The binder covers a largely helical surface of a spore coat protein from Bacillales, where leucine, isoleucine and alanine side chains lie among acidic residues and arginines.

Target sequence: MDCDQSESQCGIDSATLKGILEKSLEVETELLRTYTITSERLHGNEQLKDRLQNFAEGNAKRSRQLIEELEQMKS

The binder is a 117-residue nanobody, with three loops (CDR1, CDR2 and CDR3) carried on a framework.

Starting sequence: QLQLVESGGGLVQAGGSMRLSCAASGSLPILQSGWHRQAPGKQRELVAAIVLGIIVYDDSVKGRFTISRDNTKNTVYLQMNSLKVEDTAVYYCARRARGPDGAKYYWGQGTQVTVSS

Co-folded model of the target and the binder:
């Protein structure tokens, strides 16, 4: 039953939420790749190299969390 | 401490396949596992990495190389297919692990891969 016709209030529908999480996963994975590759190409700037590696690990952690959420939406 | 030992390198004809292995001794929490290579006269470059379970490849090897991990053997593999002469290099395995003094990279000694035409 649709939200409009019963005077009920609706939040975000599951398809829209899934799309947002899928897009977020794409962005996180893309940044992970960029930071991992860029950090390996850095020489002589160990502080930035370490920071980019920490960023990549954060991207990977959030990617796993997004994958877990998306898997829960299938069940 | 974490010690890494590569194996599986050698000579192979172009178009062939080879699998590298990297066995680790020690049990530090692993943040990244990866393979790097250095051709003569060039800087070392990333080939493939596993970062907290997410896999990354350099564009030059995507579709030809596969990184994988066997946690029961504490071993990381690099399967190399459709090898080209340009893949000739010393291949190093590396891990970034969290130790008591923060995250550190640990490197193997390297294994030579030579691809002949």
């Amino acid at each position: 039953m649709d939200c409009d016709q019963s005077e009920s209030q609706c939040g975000i529908d599951s398809a829209t939420l899934k799309g947002i999480l899928e897009k977020s996963l794409e962005v996180e994975t893309e940044l992970l790749r960029t930071y991992t590759i860029t950090s390996e190409r850095l020489h002589g700037n160990e502080q930035l190299k370490d920071r980019l590696q920490n960023f990549a690990e954060g991207n990977a952690k959030r990617s796993r969390q997004l994958i877990e959420e998306l898997e829960q939406m299938k069940s | 401490q974490l010690q890494l030992v590569e194996s599986g390198g050698g000579l192979v004809q172009a178009g062939g396949s080879m699998r590298l292995s990297c066995a680790a001794s020690g049990s530090l929490p692993i943040l990244q596992s990866g393979w790097h290579r250095q051709a003569p006269g060039k800087q070392r470059e990333l080939v493939a990495a596993i970062v907290l379970g997410i896999i990354v490849y350099d564009d030059s090897v995507k579709g030809r190389f596969t990184i994988s991990r066997d946690n029961t053997k504490n071993t990381v593999y690099l399967q190399m297919n459709s090898l080209k002469v340009e893949d000739t290099a010393v291949y190093y395995c590396a891990r970034r692990a969290r130790g008591p003094d923060g995250a550190k990279y640990y490197w193997g000694q390297g294994t030579q891969v030579t691809v002949s035409s």

Residues are numbered sequentially along each chain, not by an antibody scheme. Every structure and every verdict on binding here is computed, not measured. Each variant is made from the incumbent, the best design so far, and compared with it.

## Variant 1: Y57D

Binder Y57, in CDR2, forms a backbone hydrogen bond with target R33. Does Y57D weaken or strengthen binding?

Prediction: Neither; it holds about steady, and the starting design remains the incumbent. The aspartate keeps the backbone bond and adds a salt bridge to R33. An exposed charge pair may gain little over the contacts with water that it replaces.

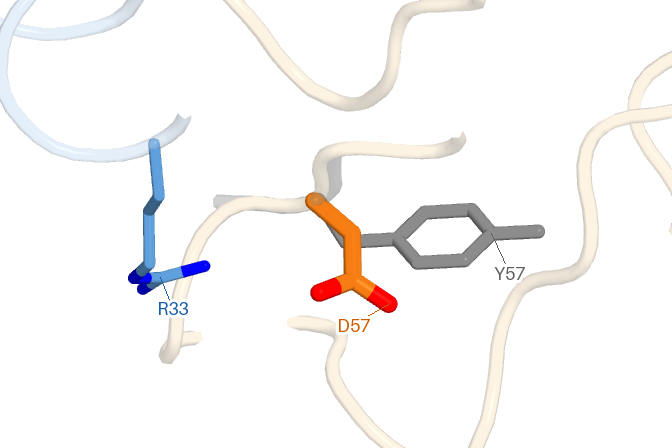
Y57D beside target R33, with the old side chain gray, the new one orange and the target blue. Dashes in these pictures mark polar contacts in a single prediction; a bond that most other predictions lack is treated as absent in the text.

## Variant 2: D58E

Binder D58, in CDR2, makes a salt bridge with target R41. What is the consequence of D58E for target engagement?

Prediction: Probably no change, so the incumbent stays. Glutamate makes the same bridge, which suggests room for a longer acid. Binder Q43 also gains contact with target H43, without evident benefit.

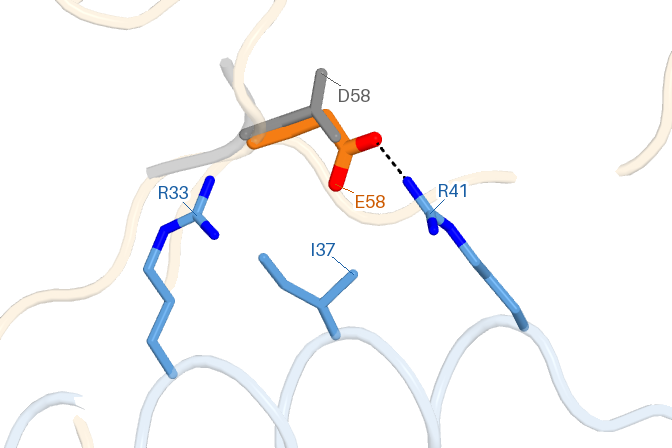
D58E with target R33, I37 and R41.

## Variant 3: Q32N and L52Y

Binder Q32, in CDR1, has no stable partner, while L52, in CDR2, rests against target E57 and A60 and makes a backbone hydrogen bond to R64. In which direction, if any, does binding move with Q32N and L52Y?

Prediction: Downward; binding deteriorates. The asparagine only grazes target E57, and the tyrosine lies against A60, K61 and R64 without the backbone bond. Losing that bond may contribute, but neither substitution is tested alone.

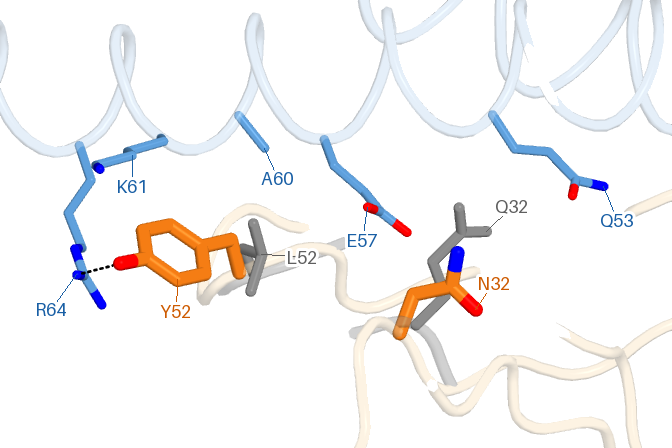
L52Y and Q32N with target Q53, E57, A60, K61 and R64.

## Variant 4: I54V and V56A

In CDR2, binder I54 contacts target L32, A60, S63 and R64, and binder V56 contacts target L32 and R33. Would I54V with V56A be expected to raise or lower binding?

Prediction: Lower it, most likely. The complex cannot be modelled reliably, so the new contacts are unknown. Both substitutions remove carbon next to target L32, and poorer hydrophobic packing is a plausible cause.

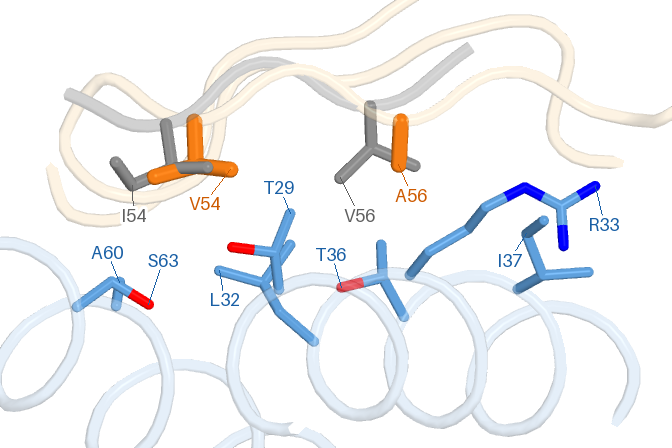
I54V and V56A near target L32, R33, A60 and S63.

## Variant 5: Y105T

Binder Y105, in CDR3, leans on target Q53 and hydrogen-bonds to it. Would you expect Y105T to loosen the binder's hold?

Prediction: No, it tightens it, and Y105T is carried forward. The threonine hardly reaches Q53, while binder Q43 gains contact with target H43. That same gain brings no benefit with D58E, so the contacts do not explain the result. Perhaps the bulky ring is costly to accommodate.

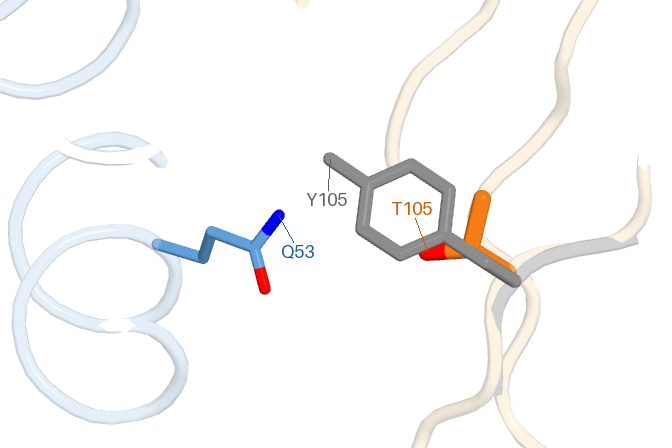
Y105T beside target Q53.

## Variant 6: V51I, I54F and R96S

Binder V51, in CDR2, touches target L32, E57 and A60, and binder I54 touches target L32, A60, S63 and R64. Binder R96, in CDR3, forms salt bridges with target D50 and E57 and contacts Q53 and N54. Do V51I, I54F and R96S together weaken or strengthen binding?

Prediction: They weaken it. The isoleucine shifts to target T36, the phenylalanine additionally reaches T29 and I67, and the serine finds no lasting partner. The lost arginine bridges may outweigh the added packing, even though binder R98 now pairs with target E57.

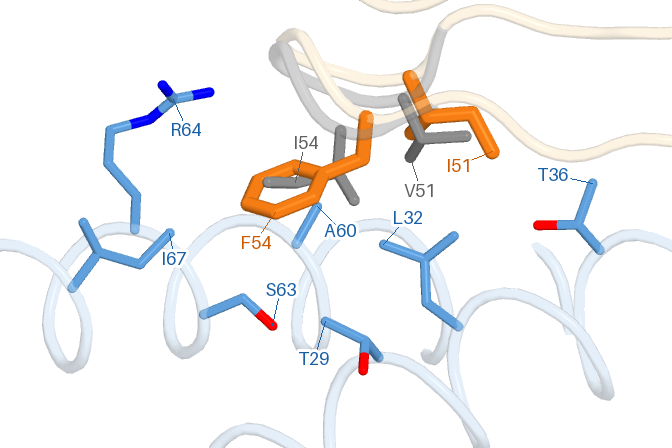
I54F and V51I with target T29, L32, T36, A60 and I67.

## Variant 7: Q32K, I54R and T105I

In the incumbent, binder Q32 hydrogen-bonds to target E57, I54 sits against target L32, A60, S63 and R64, and T105 skims target Q53. What do Q32K, I54R and T105I do to engagement?

Prediction: Probably stronger engagement; all three enter the incumbent. The lysine pairs with target E40, and the isoleucine stays at the fringe of Q53. The arginine lies along target L32, A60, R64 and I67 and hydrogen-bonds to S63. Its hydrocarbon stem and polar tip may suit this mixed patch, though the credit cannot be divided.

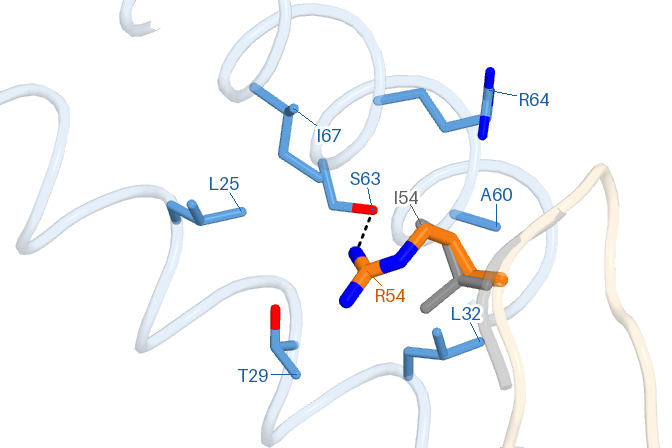
I54R with target L32, A60, S63, R64 and I67.

## Variant 8: R96T

Binder R96 bridges target D50 and E57 and hydrogen-bonds to Q53 and N54. Which way, if at all, does R96T shift binding?

Prediction: Downward. The short, neutral threonine keeps none of these contacts. Binder R98 picks up target N54 and E57, but apparently cannot replace a positive charge placed between both acids.

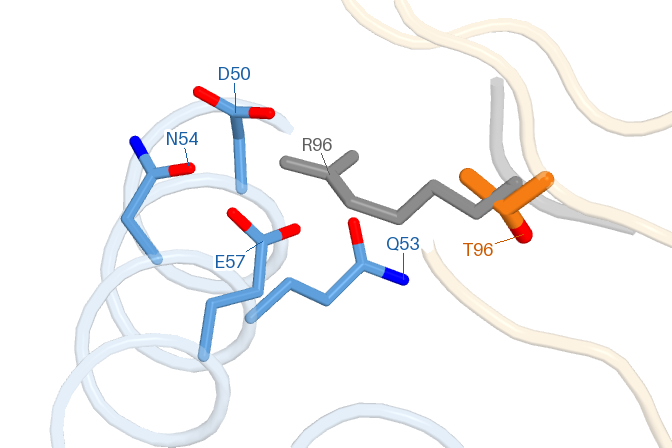
R96T with target D50, Q53, N54 and E57.

## Variant 9: R54Y, D58W and R96N

Binder R54 covers the patch around target A60 and S63, D58 now only brushes target R33 and R41, and R96 bridges target D50 and E57. Relative to the incumbent, would R54Y, D58W and R96N raise or lower binding?

Prediction: Lower it sharply, most likely. No dependable bound arrangement emerges. Removing the charge at binder position 96 is a reasonable suspect, and the new aromatic rings may add to the cost.

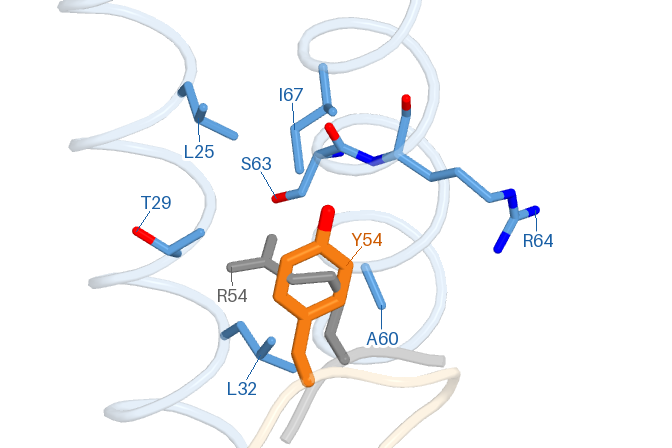
R54Y near target L32, A60, S63 and R64.

## Variant 10: L31W, A49I and Y57F

Binder L31, in CDR1, rests on target E57. In CDR2, A49 scarcely meets target T36, and Y57 makes its backbone bond to target R33. Would L31W, A49I and Y57F loosen the hold?

Prediction: No, the hold is about unchanged, and the incumbent stays. The tryptophan hydrogen-bonds to E57, the isoleucine settles against T36, and the backbone bond survives. Binder V51 loses contact with target L32 and E57, so gains and losses may cancel.

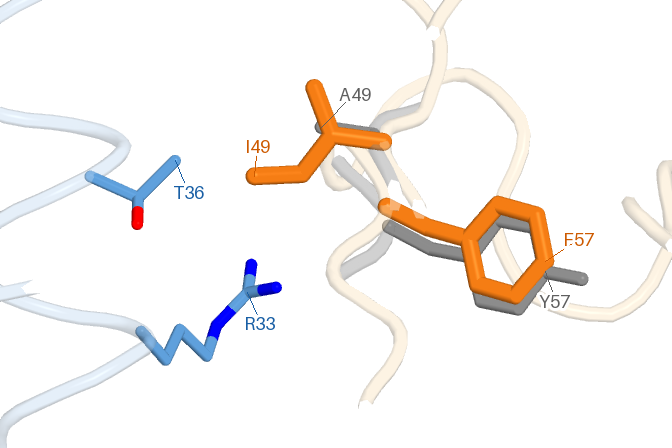
Y57F and A49I with target R33 and T36.

## Variant 11: K32Q and I105Q

Binder K32 forms a salt bridge with target E40, and I105 makes marginal contact with target Q53. Do K32Q and I105Q weaken or strengthen binding?

Prediction: They strengthen it, and both are carried forward. The restored Q32 lies against target E57 and hydrogen-bonds to it, and binder L52 regains its backbone bond to target R64. Binder Q105 remains peripheral, where a polar side chain may be more comfortable than isoleucine. Either substitution could be responsible.

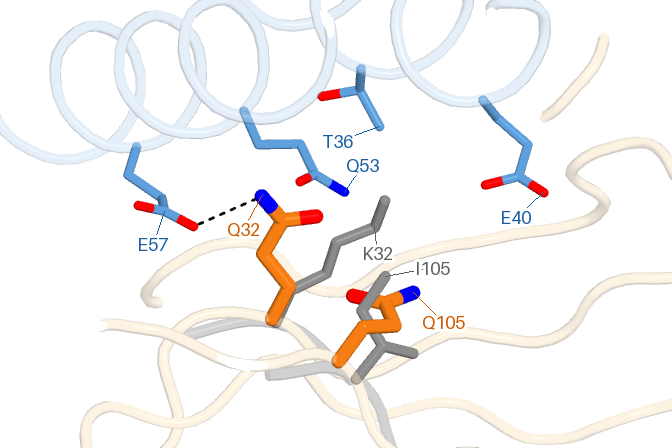
K32Q and I105Q with target T36, E40, Q53 and E57.

## Variant 12: V51F and R96S

Binder V51 fits against target L32, E57 and A60, while R96 engages target D50, Q53, N54 and E57. What follows for engagement from V51F with R96S?

Prediction: Probably much weaker engagement. The phenylalanine adds contact with target A56, but the serine holds nothing, and binder Q32 lets go of target E57. Extra packing seems a poor trade for this polar network.

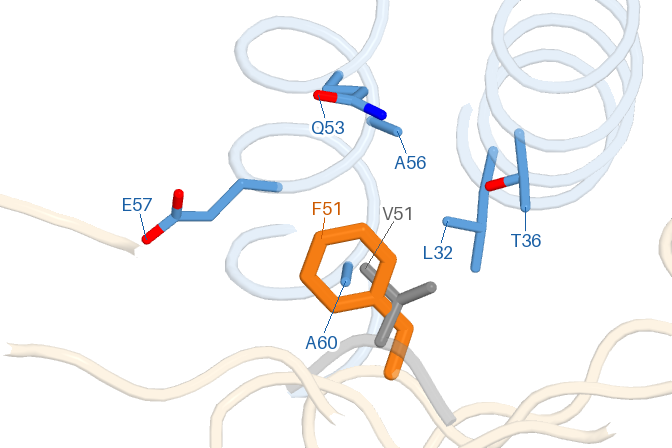
V51F with target L32, A56, E57 and A60.

## Variant 13: L31I and Y57G

Binder L31 touches target E57, and Y57 bonds through its backbone to target R33. What is the direction of any change in binding with L31I and Y57G?

Prediction: Downward; binding deteriorates. Both contacts persist, yet binder Q32 and V51 lose touch with target E57. Glycine may make CDR2 too flexible, or the branching of isoleucine may shift CDR1.

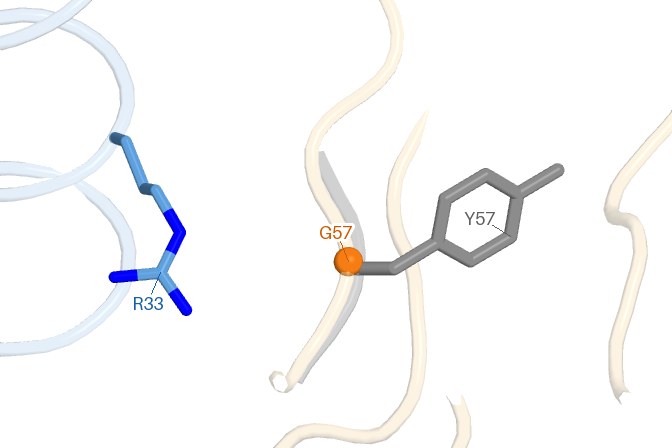
Y57G beside target R33.

## Variant 14: R54M

Binder R54 lies along target L32, A60 and R64 and hydrogen-bonds to S63. Would R54M be expected to raise or lower binding?

Prediction: Neither; binding likely stays about level, and arginine is retained. Methionine covers the same residues and reaches target I67, without the hydrogen bond. This suggests that a long, flexible chain matters more here than charge.

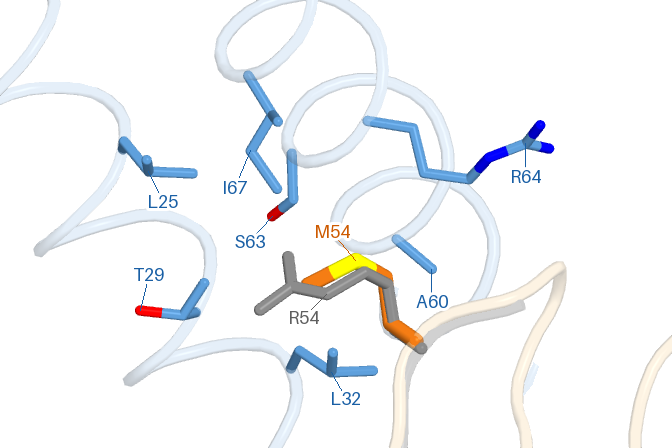
R54M with target L32, A60, S63, R64 and I67.

## Variant 15: L31H and R54Y

Binder L31 contacts target E57, and R54 spans target L32, A60, S63 and R64. Would you expect L31H with R54Y to loosen the hold?

Prediction: Yes, it loosens greatly. The histidine hydrogen-bonds to E57 and the tyrosine to the backbone of R64. However, binder V51 leaves target A60, V56 leaves target L32, and L52 loses its bond to target R64. The new bonds appear to come at the expense of the fit of CDR2.

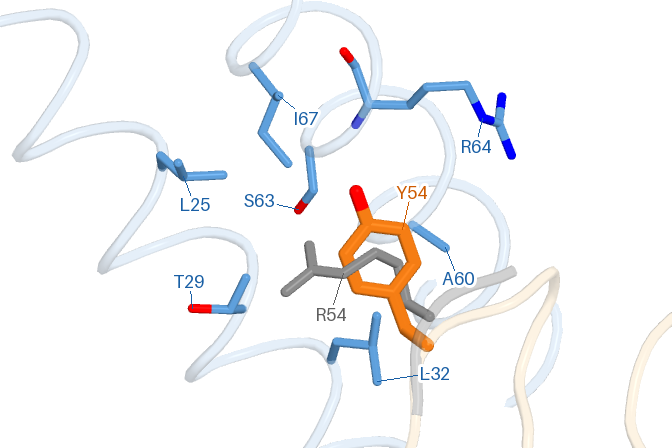
R54Y among target L32, A60, S63 and R64.

## Variant 16: R54Y

Binder R54 hydrogen-bonds to target S63 and touches L32, A60 and R64. Does R54Y alone weaken or strengthen binding?

Prediction: It weakens it. Tyrosine again bonds to the backbone of target R64, and binder V51 and V56 again lose target A60 and L32 respectively. The rigid ring probably displaces its neighbors. The decline is smaller than in the preceding variant, implying that L31H adds a cost there.

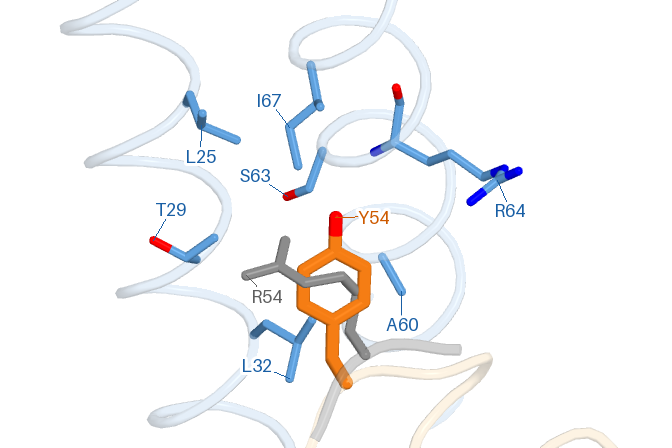
R54Y with target L25, T29, L32, A60, S63 and R64.

## Variant 17: L52W, Y57W and D58S

Binder L52 touches target E57 and has a backbone bond to R64. Binder Y57 bonds to target R33, and D58 grazes target R33 and R41. How do L52W, Y57W and D58S affect engagement?

Prediction: Probably far weaker engagement. Binder W57 keeps its backbone bond and S58 has no steady partner. Binder W52 moves onto target A60 and K61, giving up E57 and the bond to R64. The resemblance to L52Y points to trouble with a large ring here, though neither case isolates it.

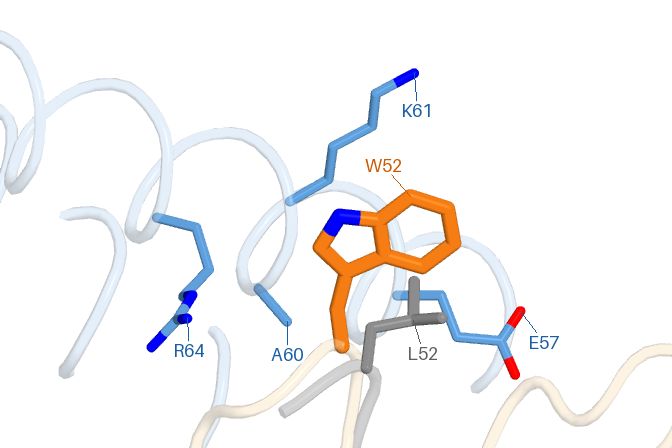
L52W with target E57, A60, K61 and R64.

## Variant 18: R96K

Binder R96 pairs with target D50 and E57 and hydrogen-bonds to Q53 and N54. In which direction, if any, does R96K move binding?

Prediction: Downward. Lysine preserves the salt bridges and hydrogen bonds, but both this position and binder Q32 stop packing against target E57. Charge alone seems insufficient; the flat, broad guanidinium group of arginine may fit the site better.

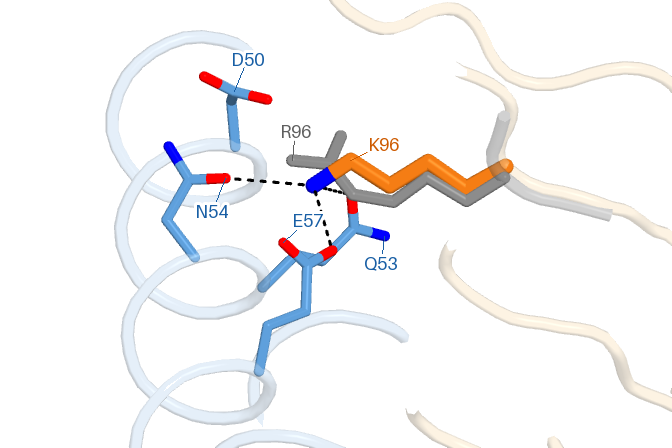
R96K with target D50, Q53, N54 and E57.

## Variant 19: Q32R and V56Y

Binder Q32 hydrogen-bonds to target E57, and V56 nestles among target L32, R33, T36 and I37. Would Q32R with V56Y raise or lower binding?

Prediction: Lower it by a wide margin, most likely. The arginine turns to pair with target E40, and the tyrosine retains only R33 and I37. Since Q32K makes a similar switch within an improved variant, an oversized ring at binder position 56 is the likelier cause.

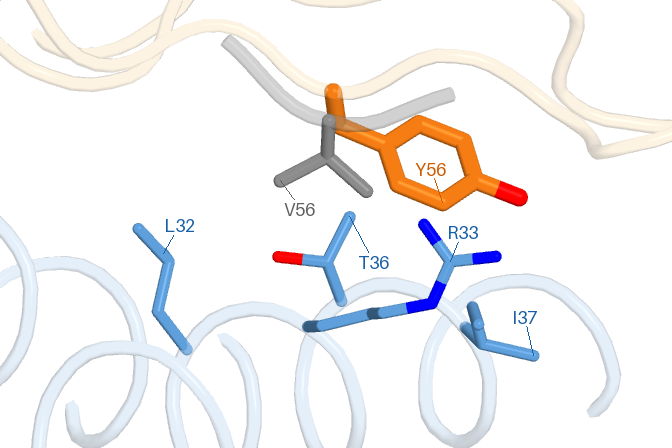
V56Y with target L32, R33, T36 and I37.

## What the target wants

The best design overall is variant 11, which differs from the start by I54R and Y105Q. It is predicted to bind far better than the start, with moderate confidence in the modelled interface.

Final sequence: QLQLVESGGGLVQAGGSMRLSCAASGSLPILQSGWHRQAPGKQRELVAAIVLGRIVYDDSVKGRFTISRDNTKNTVYLQMNSLKVEDTAVYYCARRARGPDGAKQYWGQGTQVTVSS

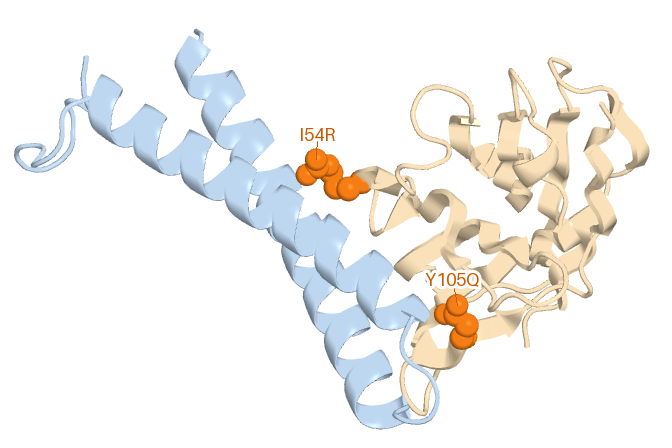
The final complex, with the target pale blue, the binder pale orange and the side chains changed by I54R and Y105Q as orange spheres.

The predictions favor arginine at binder position 96, spanning target D50 and E57 and bonding to Q53 and N54. Every variant that replaces it falls behind, even with lysine. Binder L31 and Q32 add to the contacts around target E57.

In CDR2, they favor aliphatic side chains at V51, L52 and V56, and a long, flexible arginine or methionine at position 54, over target L32, A60, S63 and R64. Binder position 57 bonds through its backbone and tolerates aspartate or phenylalanine, while position 58 accepts either acid. At position 105, threonine outperforms tyrosine, and the best design carries glutamine. In the framework, binder H36 and L46 rest on target E40 and D59 pairs with target R33, though none of these is varied.

The predictions argue against tyrosine at binder position 54. Less firmly, because the substitutions come in combinations, they also disfavor large rings at 51, 52 or 56, histidine at 31, glycine at 57, and shrinking 54 and 56 together. On this surface they favor preserving the fit of neighboring residues over adding a hydrogen bond or salt bridge that disturbs it.